# Nanobody design against a Thermococcaceae PIN domain protein

The target was a putative nucleotide binding protein from Thermococcaceae that contains a PIN domain.

Target sequence: MKVFLDASFIIYLNVDLPEEDAEKIDALYKRLVENEELYTDPLVLDEVIYVLWKKYRIPYEETIDMLDDIIIPYVSVLPVGLMEYLKARQNILKYGLRPSDALHLAVIENSGIQAIVTEDCDFDDVPVKRIWI

Starting nanobody, numbered sequentially along the chain: EVQLVESGGGVVQPGGSLRLSCAASGFTLSRAINYWYRQAAGIERELIASITNGGLAKYVDSVKGRFTISRDNSENTMYLQMNSLRAEDTGLYYCAARRRASEELPGEQRLYWGQGTLVTVSS

This is the structural model for those sequences.
């Protein structure tokens, strides 16, 4: 199955959580890498770098090293261009999604991806399967 | 206090084997990203193996098939099993760990290094 990783999931791999949740997040990523085709986009990577700096004061360089170590080797990064914007504006009007979420949905739709890994329940109202712990 | 302590280095003939250990204290090793690096004389430190939180292992091509990273969670210890050793494997071997970030202590150091253990492969 083709599966898109949202920023919330990648952030949860990198921040302190209650032990039960950390175990579930770590096990989910291992299972996804072993059994699925994984995708993301540059806006997800941008958000991870920003949020880890903003909330946790992690330097950009450190987050880039983490992404290169545990995400890039296993996850294909899909482009976001004009075709994705044209689809995303329809998604904003149809589903009321935030612009970044609408762009992720456009990438998902244009690439034939079946599921998204995200904490965000807003994806429960769109035609994509939401995976969470 | 967070610490990483390597052991198991030594002198070995080409084709021989060694097992390096990295004992962690002050954090749970399996909830961190763990690394083995090596540094030959006059060369920059090189990442050679890593294991993710949760247990996905990755190796550089020069050691793939010869080296195996593993963990014993009950001992909070990581290992590097090195087989079919070659002269070019000679160097100082470091373990490192990247801990999860804490919202309560933003900016706290996440990346920790051991002191290194020397491996010499010679006739």
């Amino acid at each position: 199955m083709k599966v898109f990783l949202d920023a919330s999931f990648i952030i949860y791999l990198n921040v302190d959580l209650p032990e039960e949740d950390a175990e579930k997040i770590d096990a989910l990523y291992k299972r996804l890498v072993e059994n699925e085709e994984l995708y993301t986009d540059p806006l997800v990577l941008d958000e991870v770098i920003y949020v880890l700096w903003k909330k946790y004061r992690i330097p950009y360089e450190e987050t880039i090293d983490m992404l290169d170590d545990i995400i890039i080797p296993y996850v294909s990064v899909l482009p976001v261009g004009l075709m994705e914007y044209l689809k995303a504006r329809q998604n904003i009007l149809k589903y009321g999604l935030r612009p970044s979420d609408a762009l992720h949905l456009a990438v998902i739709e244009n690439s034939g991806i079946q599921a998204i890994v995200t904490e965000d329940c807003d994806f429960d109202d769109v035609p994509v399967k939401r995976i969470w712990i | 206090e967070v610490q990483l302590v390597e052991s198991g280095g030594g002198v070995v003939q080409p084709g021989g084997s060694l097992r390096l250990s990295c004992a962690a204290s002050g954090f749970t090793l399996s909830r961190a990203i763990n690394y083995w690096y090596r540094q030959a004389a006059g060369i920059e430190r090189e990442l050679i193996a890593s294991i993710t939180n949760g247990g996905l292992a990755k190796y550089v091509d020069s050691v793939k098939g010869r080296f195996t990273i593993s963990r014993d969670n009950s001992e909070n210890t990581m290992y590097l099993q090195m087989n079919s050793l070659r002269a070019e494997d000679t160097g100082l071997y470091y373990c490192a760990a990247r801990r999860r970030a804490s919202e309560e202590l933003p900016g706290e150091q996440r990346l920790y290094w051991g002191q290194g253990t020397l491996v010499t492969v010679s006739s």

All structures and outcomes here were computed by a predictive model, not measured in an assay.

Mutant 1. Y35F+A101P changed a CDR1 tyrosine that hydrogen-bonded to target D69, and a CDR3 alanine whose backbone paired with those of target N14 and D16. Versus the parent sequence, predicted binding was far weaker. The mutant could not be placed reliably on the target. Proline lacks a backbone NH and phenylalanine lacks the hydroxyl, so either edit could have broken hydrogen bonds.

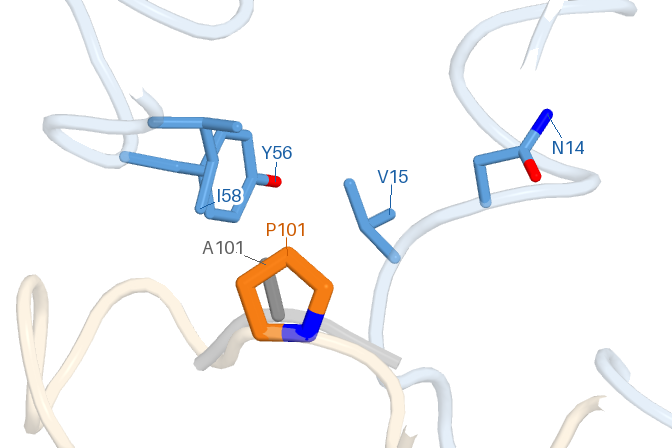
A101P with target N14, V15, Y56 and I58; close-ups show the old side chain in gray, the new one in orange and target residues in blue. The close-ups each come from a single predicted structure, whose polar contacts are dashed; the text counts only contacts that most of the models share.

Mutant 2. N53P replaced a CDR2 asparagine that hydrogen-bonded to target D26 and the backbone of target L13. Adding it was predicted to make binding about the same, and it was not kept. P53 rested against target D26 without those bonds, suggesting that they were worth little or that a stiffer loop offset their loss.

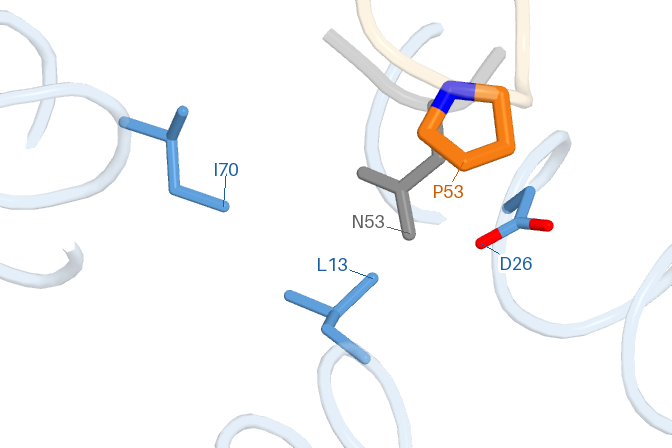
N53P with target L13, D26 and I70.

Mutant 3. N53R+G54Y+R98A altered the same asparagine, a neighboring glycine that grazed target D26 and K30, and a CDR3 arginine salt-bridged to target E62. Benchmarked against the parent sequence, it ranked far lower for predicted binding. No trustworthy pose emerged. Crowding by the larger CDR2 side chains and loss of the salt bridge were both plausible causes.

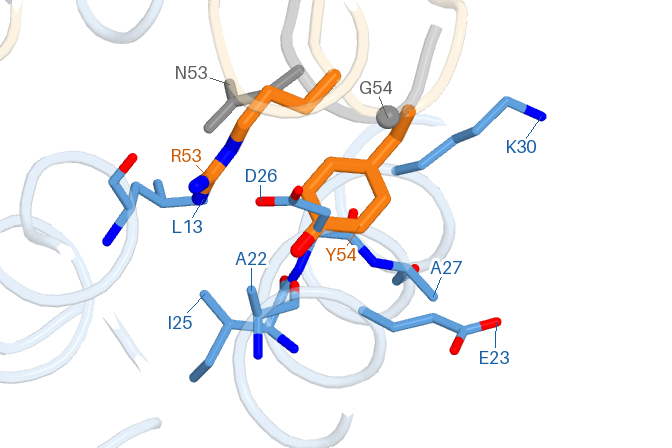
N53R+G54Y laid onto the parent sequence's pose, with target L13, A22, E23, I25, D26, A27 and K30.

Mutant 4. T52W+R100Y+R110S changed CDR2 T52, which lay against target I70, and two CDR3 arginines. R100 bonded to the backbone of target Y12 and V15 and paired with target D26, while R110 engaged target N14, I58 and E62. For this binder, the combination was predicted to hinder binding severely. The pose was too uncertain to interpret, though removing arginines that faced acidic residues may have contributed, as may the bulk of tryptophan.

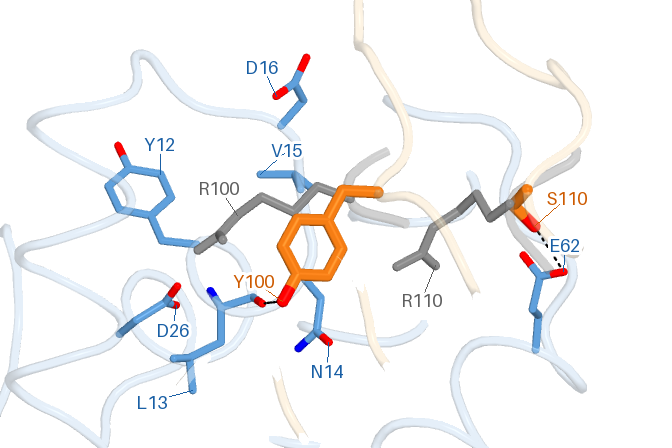
R100Y+R110S with target Y12, L13, N14, V15, D16, D26 and E62.

Mutant 5. S102T+G107R+R110L lay within CDR3, where S102 brushed target D16 and Y56, G107 paired backbones with target Y56, and R110 bonded to target N14 and E62. Relative to the parent sequence, modelled binding was weaker. T102 stayed peripheral, and L110 touched target I58 and E62 without polar bonds. R107 leaned on target R57, but the backbone bond vanished and binder P106 lost its packing. Replacing the flexible glycine may have reshaped the loop, although that edit was not isolated.

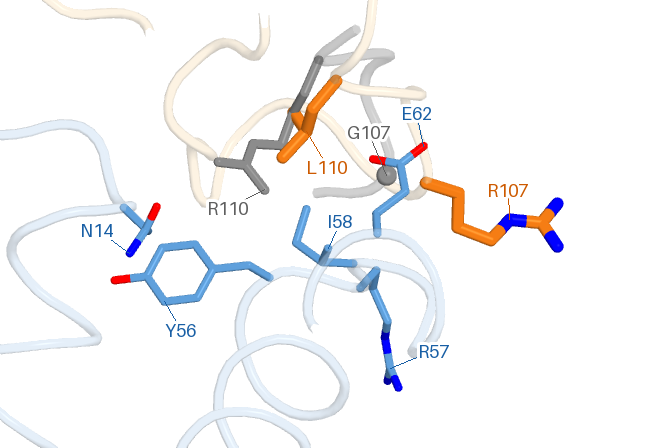
G107R+R110L with target N14, Y56, R57, I58 and E62.

Mutant 6. R31I replaced a CDR1 arginine that formed salt bridges with target E19 and D26. Adding this edit was expected to make binding weaker. I31 made only faint contact with target D26, and binder R110 lost its hydrogen bond to target N14. A short hydrocarbon side chain probably offered this acidic helix face neither enough reach nor a complementary charge.

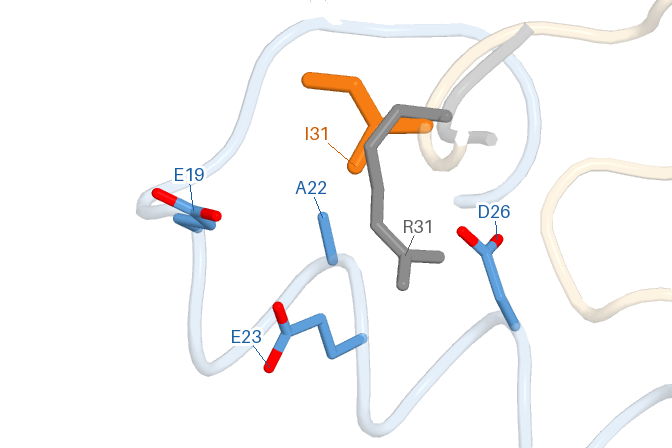
R31I with target E19, A22, E23 and D26.

Mutant 7. R98H changed only the CDR3 arginine at 98, a salt-bridge partner of target E62. Set against the parent sequence, it ranked far lower for computed binding. There was no dependable pose to inspect. Histidine is shorter and mostly uncharged at neutral pH, so it was probably a poor substitute beside that glutamate.

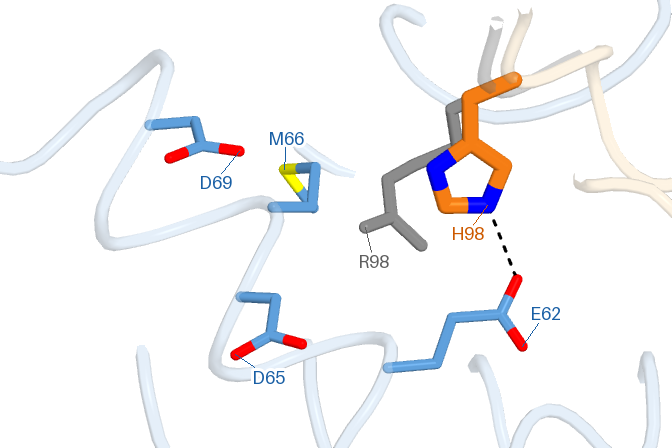
R98H with target E62, D65, M66 and D69.

Mutant 8. Q109K+R110V altered a CDR3 glutamine with no lasting target contact and the arginine that engaged target N14, I58 and E62. For this binder, the pair was predicted to help binding, and both edits entered the parent sequence. K109 remained free and V110 only skimmed target E62. Elsewhere, binder R31 gained a salt bridge to target E23, while binder Y35 and N53 lost hydrogen bonds to target D69 and D26, respectively. These contacts did not clearly explain the gain, but R110 was evidently replaceable despite looking well connected.

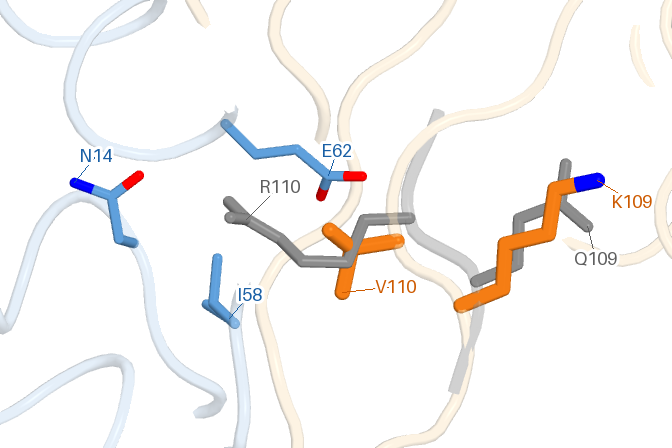
Q109K+R110V with target N14, I58 and E62.

Mutant 9. N53P was tried on the new parent sequence, where the asparagine still bonded to the backbone of target L13 but only packed against target D26. Versus that parent, predicted binding was stronger, and the edit was carried forward. P53 sat against target D26, while binder L47 gained contact with target D69 and binder L56 with target Y29. Binder R31 let go of target E23. With the asparagine's bond to target D26 already gone, stiffening the loop may have cost less than in mutant 2.

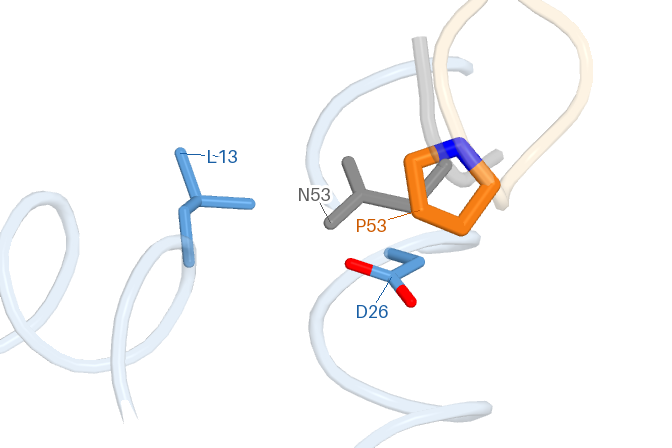
N53P with target L13 and D26.

Mutant 10. G55W replaced a CDR2 glycine that lay just within reach of target K30. Adding it to the binder was predicted to weaken binding. W55 packed against that lysine, and binder R100 traded contact with target A22 for a bond to the backbone of target L13. The loop may have needed glycine's conformational freedom more than the extra surface.

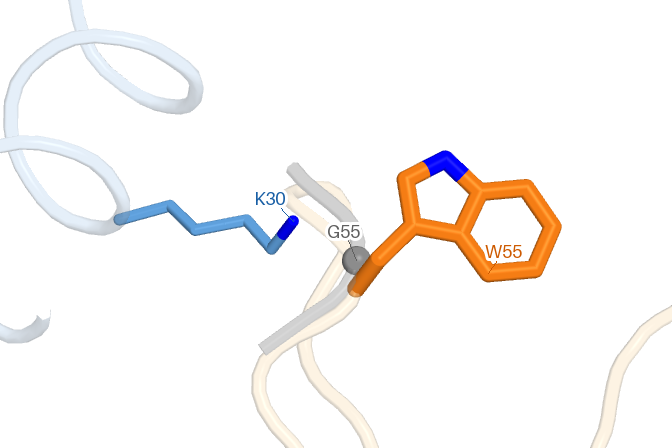
G55W with target K30.

Mutant 11. K58R+V110S changed a CDR2 lysine resting on target P73 and Y74, and the valine near target E62. Benchmarked against the parent sequence, it ranked lower for predicted binding. R58 gained a hydrogen bond to the backbone of target D69, and S110 bonded to target E62. However, binder R100 lost its bond to target Y12 and its packing against target L13, which may have outweighed those additions.

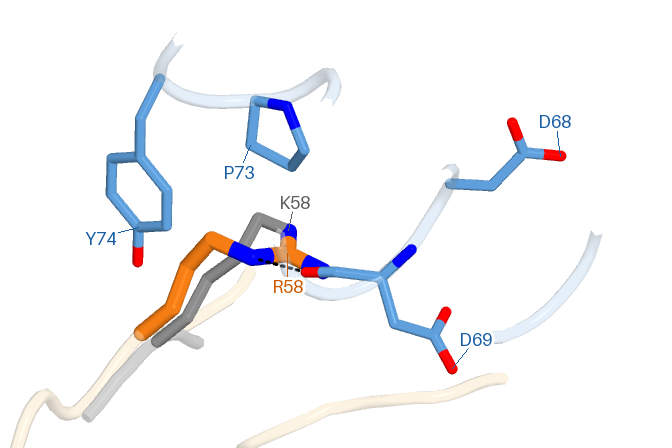
K58R with target D68, D69, P73 and Y74.

Mutant 12. A101L+S102E altered the alanine that paired backbones with target N14 and D16, and the serine that lightly touched target D16 and Y56. For this binder, the pair was computed to hinder binding greatly. L101 kept the alanine's packing against target Y56 and I58 but lost the bond to target N14, while E102 brought a negative charge close to target D16. Crowding and charge repulsion were both likely, and their shares could not be separated.

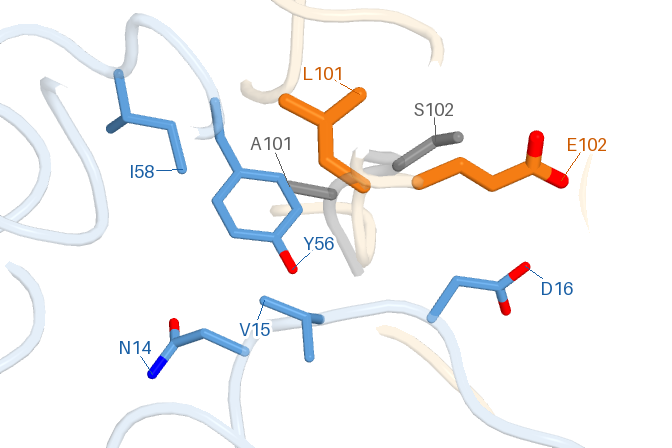
A101L+S102E with target N14, V15, D16, Y56 and I58.

Mutant 13. A57V enlarged a CDR2 alanine in marginal contact with target Y74. Compared with the parent sequence, predicted binding was about equivalent, and the edit was not adopted. V57 was just as marginal, consistent with a side chain contributing little to the interface.

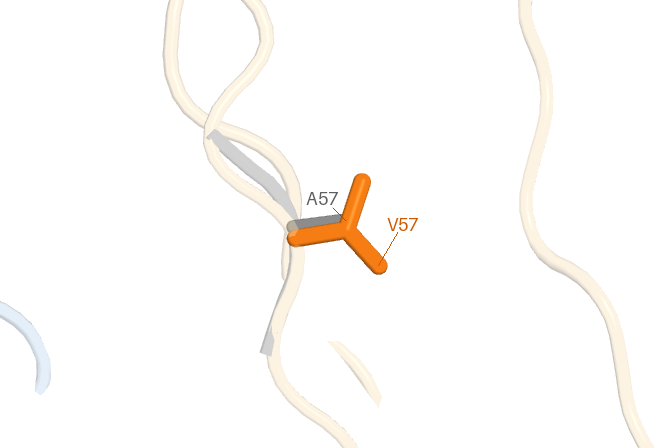
A57V, with no target residue close enough to be drawn.

Mutant 14. R100I replaced the arginine that lay along target L13 to D16, bonded to the backbone of target Y12 and V15, and paired with target D26. Adding it was expected to make binding much weaker. I100 still touched target N14, V15 and D16 but made none of the polar bonds, and binder R31 moved from target E19 to D16 and L17. The site appeared to need arginine's long, charged hydrogen-bond donor, which packing alone could not replace.

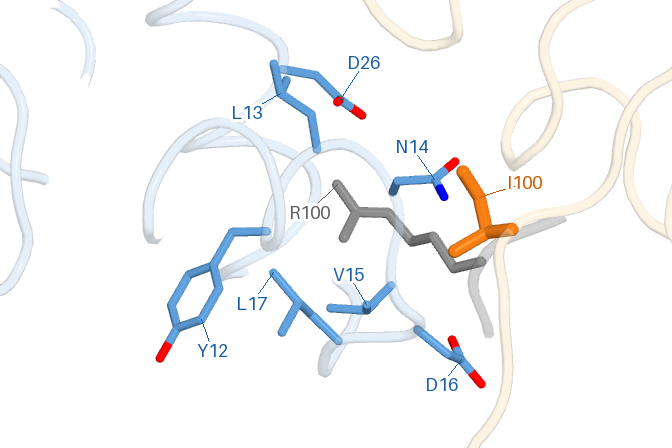
R100I with target Y12, L13, N14, V15, D16, L17 and D26.

Mutant 15. A57W+P106D+G107D changed the alanine near target Y74 and two CDR3 residues that held target Y56, P106 by packing and G107 through its backbone. Judged against the parent sequence, it ranked lower for modelled binding. W57 remained peripheral and neither aspartate kept a stable contact, although binder E108 reached target R57. As in mutant 5, disturbing the proline-glycine segment probably loosened its fit to target Y56, but no single edit could be blamed.

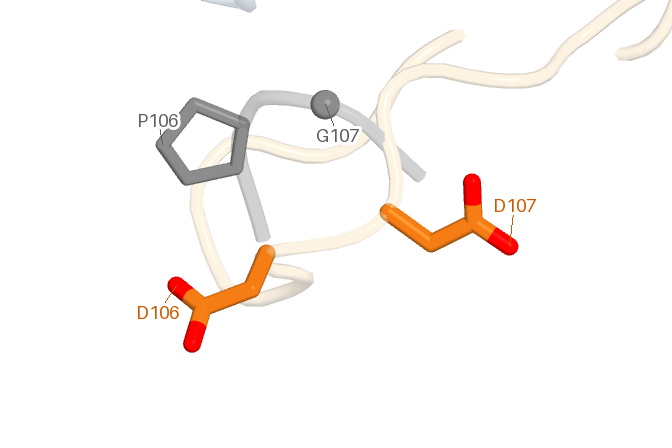
P106D+G107D, with the old binder laid onto the new pose and no target residue close enough to be drawn.

Mutant 16. A57V+K58R+L105S combined edits to the alanine near target Y74, the lysine on target P73 and Y74, and a CDR3 leucine without persistent target contact. For this binder, the set was predicted to help binding, and it became the parent sequence. R58 retained the packing and added both a salt bridge to target D69 and a hydrogen bond to its backbone. V57 and S105 gained no contacts. The arginine offered the most visible explanation, but it was never tested alone and had also been part of the lower-ranked mutant 11.

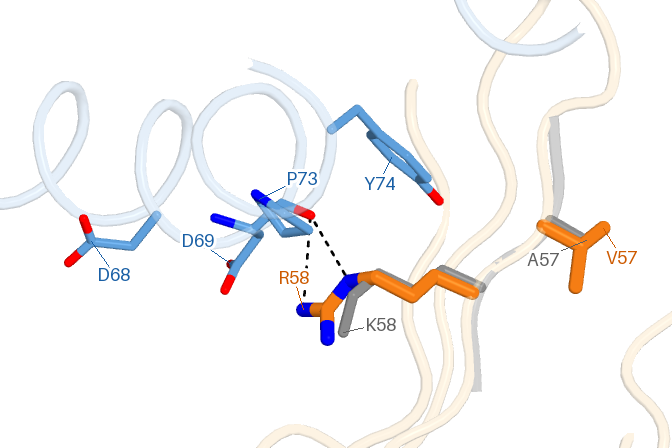
A57V+K58R with target D68, D69, P73 and Y74.

Mutant 17. R98K+E103P changed an arginine that by now hydrogen-bonded to target N14 and lay against target M66, and a CDR3 glutamate resting on target Y56. Versus the parent sequence, computed binding was far weaker. P103 still touched target Y56, but K98 turned to target E62, and binder R100 lost contacts with target L13, V15 and A22. Positive charge alone may have been insufficient at 98, though proline could also have distorted the loop.

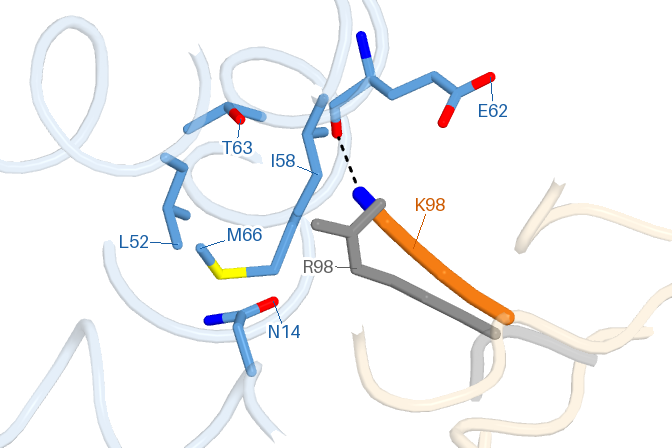
R98K with target N14, L52, I58, E62, T63 and M66.

Mutant 18. R98Y replaced only that arginine between target N14 and M66. Benchmarked against the parent sequence, it ranked far lower for predicted binding. Y98 kept contact with target M66 but lost the bond to target N14, and binder R100 no longer packed against target L13 and A22. Together with the alanine, histidine and lysine mutants, this suggested that arginine's reach and guanidinium group helped seat CDR3.

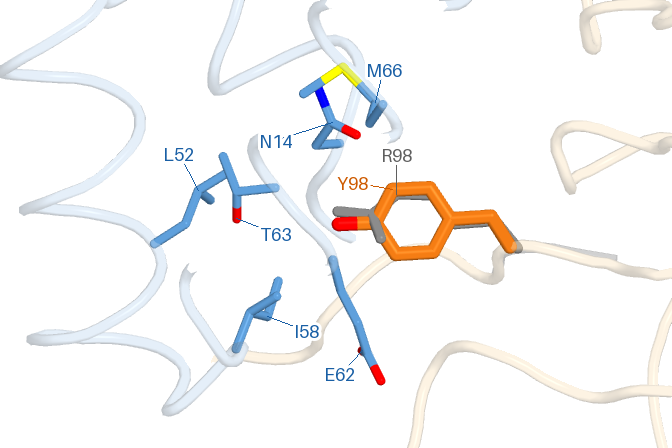
R98Y with target N14, L52, I58, E62, T63 and M66.

The best design overall was mutant 16, which carried N53P+A57V+K58R+L105S+Q109K+R110V. It ranked far above the start for predicted binding, and its interface was modelled with confidence.

Final sequence: EVQLVESGGGVVQPGGSLRLSCAASGFTLSRAINYWYRQAAGIERELIASITPGGLVRYVDSVKGRFTISRDNSENTMYLQMNSLRAEDTGLYYCAARRRASEESPGEKVLYWGQGTLVTVSS

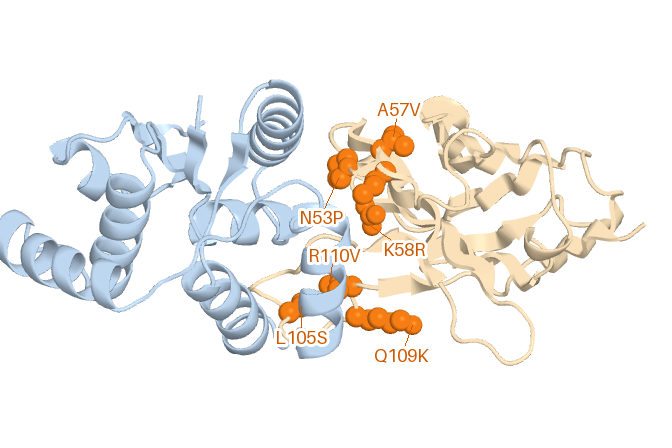
The whole final complex, with the target pale blue, the binder pale orange and side chains that differ from the start as orange spheres.

Against this target, the predictions favored an interface anchored by CDR3 arginines at 98 and 100. Binder R100 linked the backbone of target Y12 and V15 to target D26, while binder R98 met target N14 and M66, and every mutant that replaced either fell far behind. Nearby, the favored designs kept a small alanine at binder 101 for backbone pairing, and binder P106 and G107 against target Y56. In CDR1, arginine at 31 suited the acidic surface around target E19.

In CDR2, the predictions favored glycine at 55 and, once Q109K+R110V was present, proline at 53. Arginine at binder 58, facing target D69, P73 and Y74, and valine at binder 110 were each favored only as part of a combination. Binder I33 and T52 on target I70, and binder L56 on target Y29, V33 and Y74, supplied packing that was never tested individually.

The predictions argued against swapping binder R31, R98 or R100 for hydrophobic or aromatic residues, pairing bulk at binder 101 with an acid beside target D16, and disrupting the binder's proline-glycine segment. Added contacts did not reliably improve predicted binding, especially when they came with a shift in the fit of binder R100.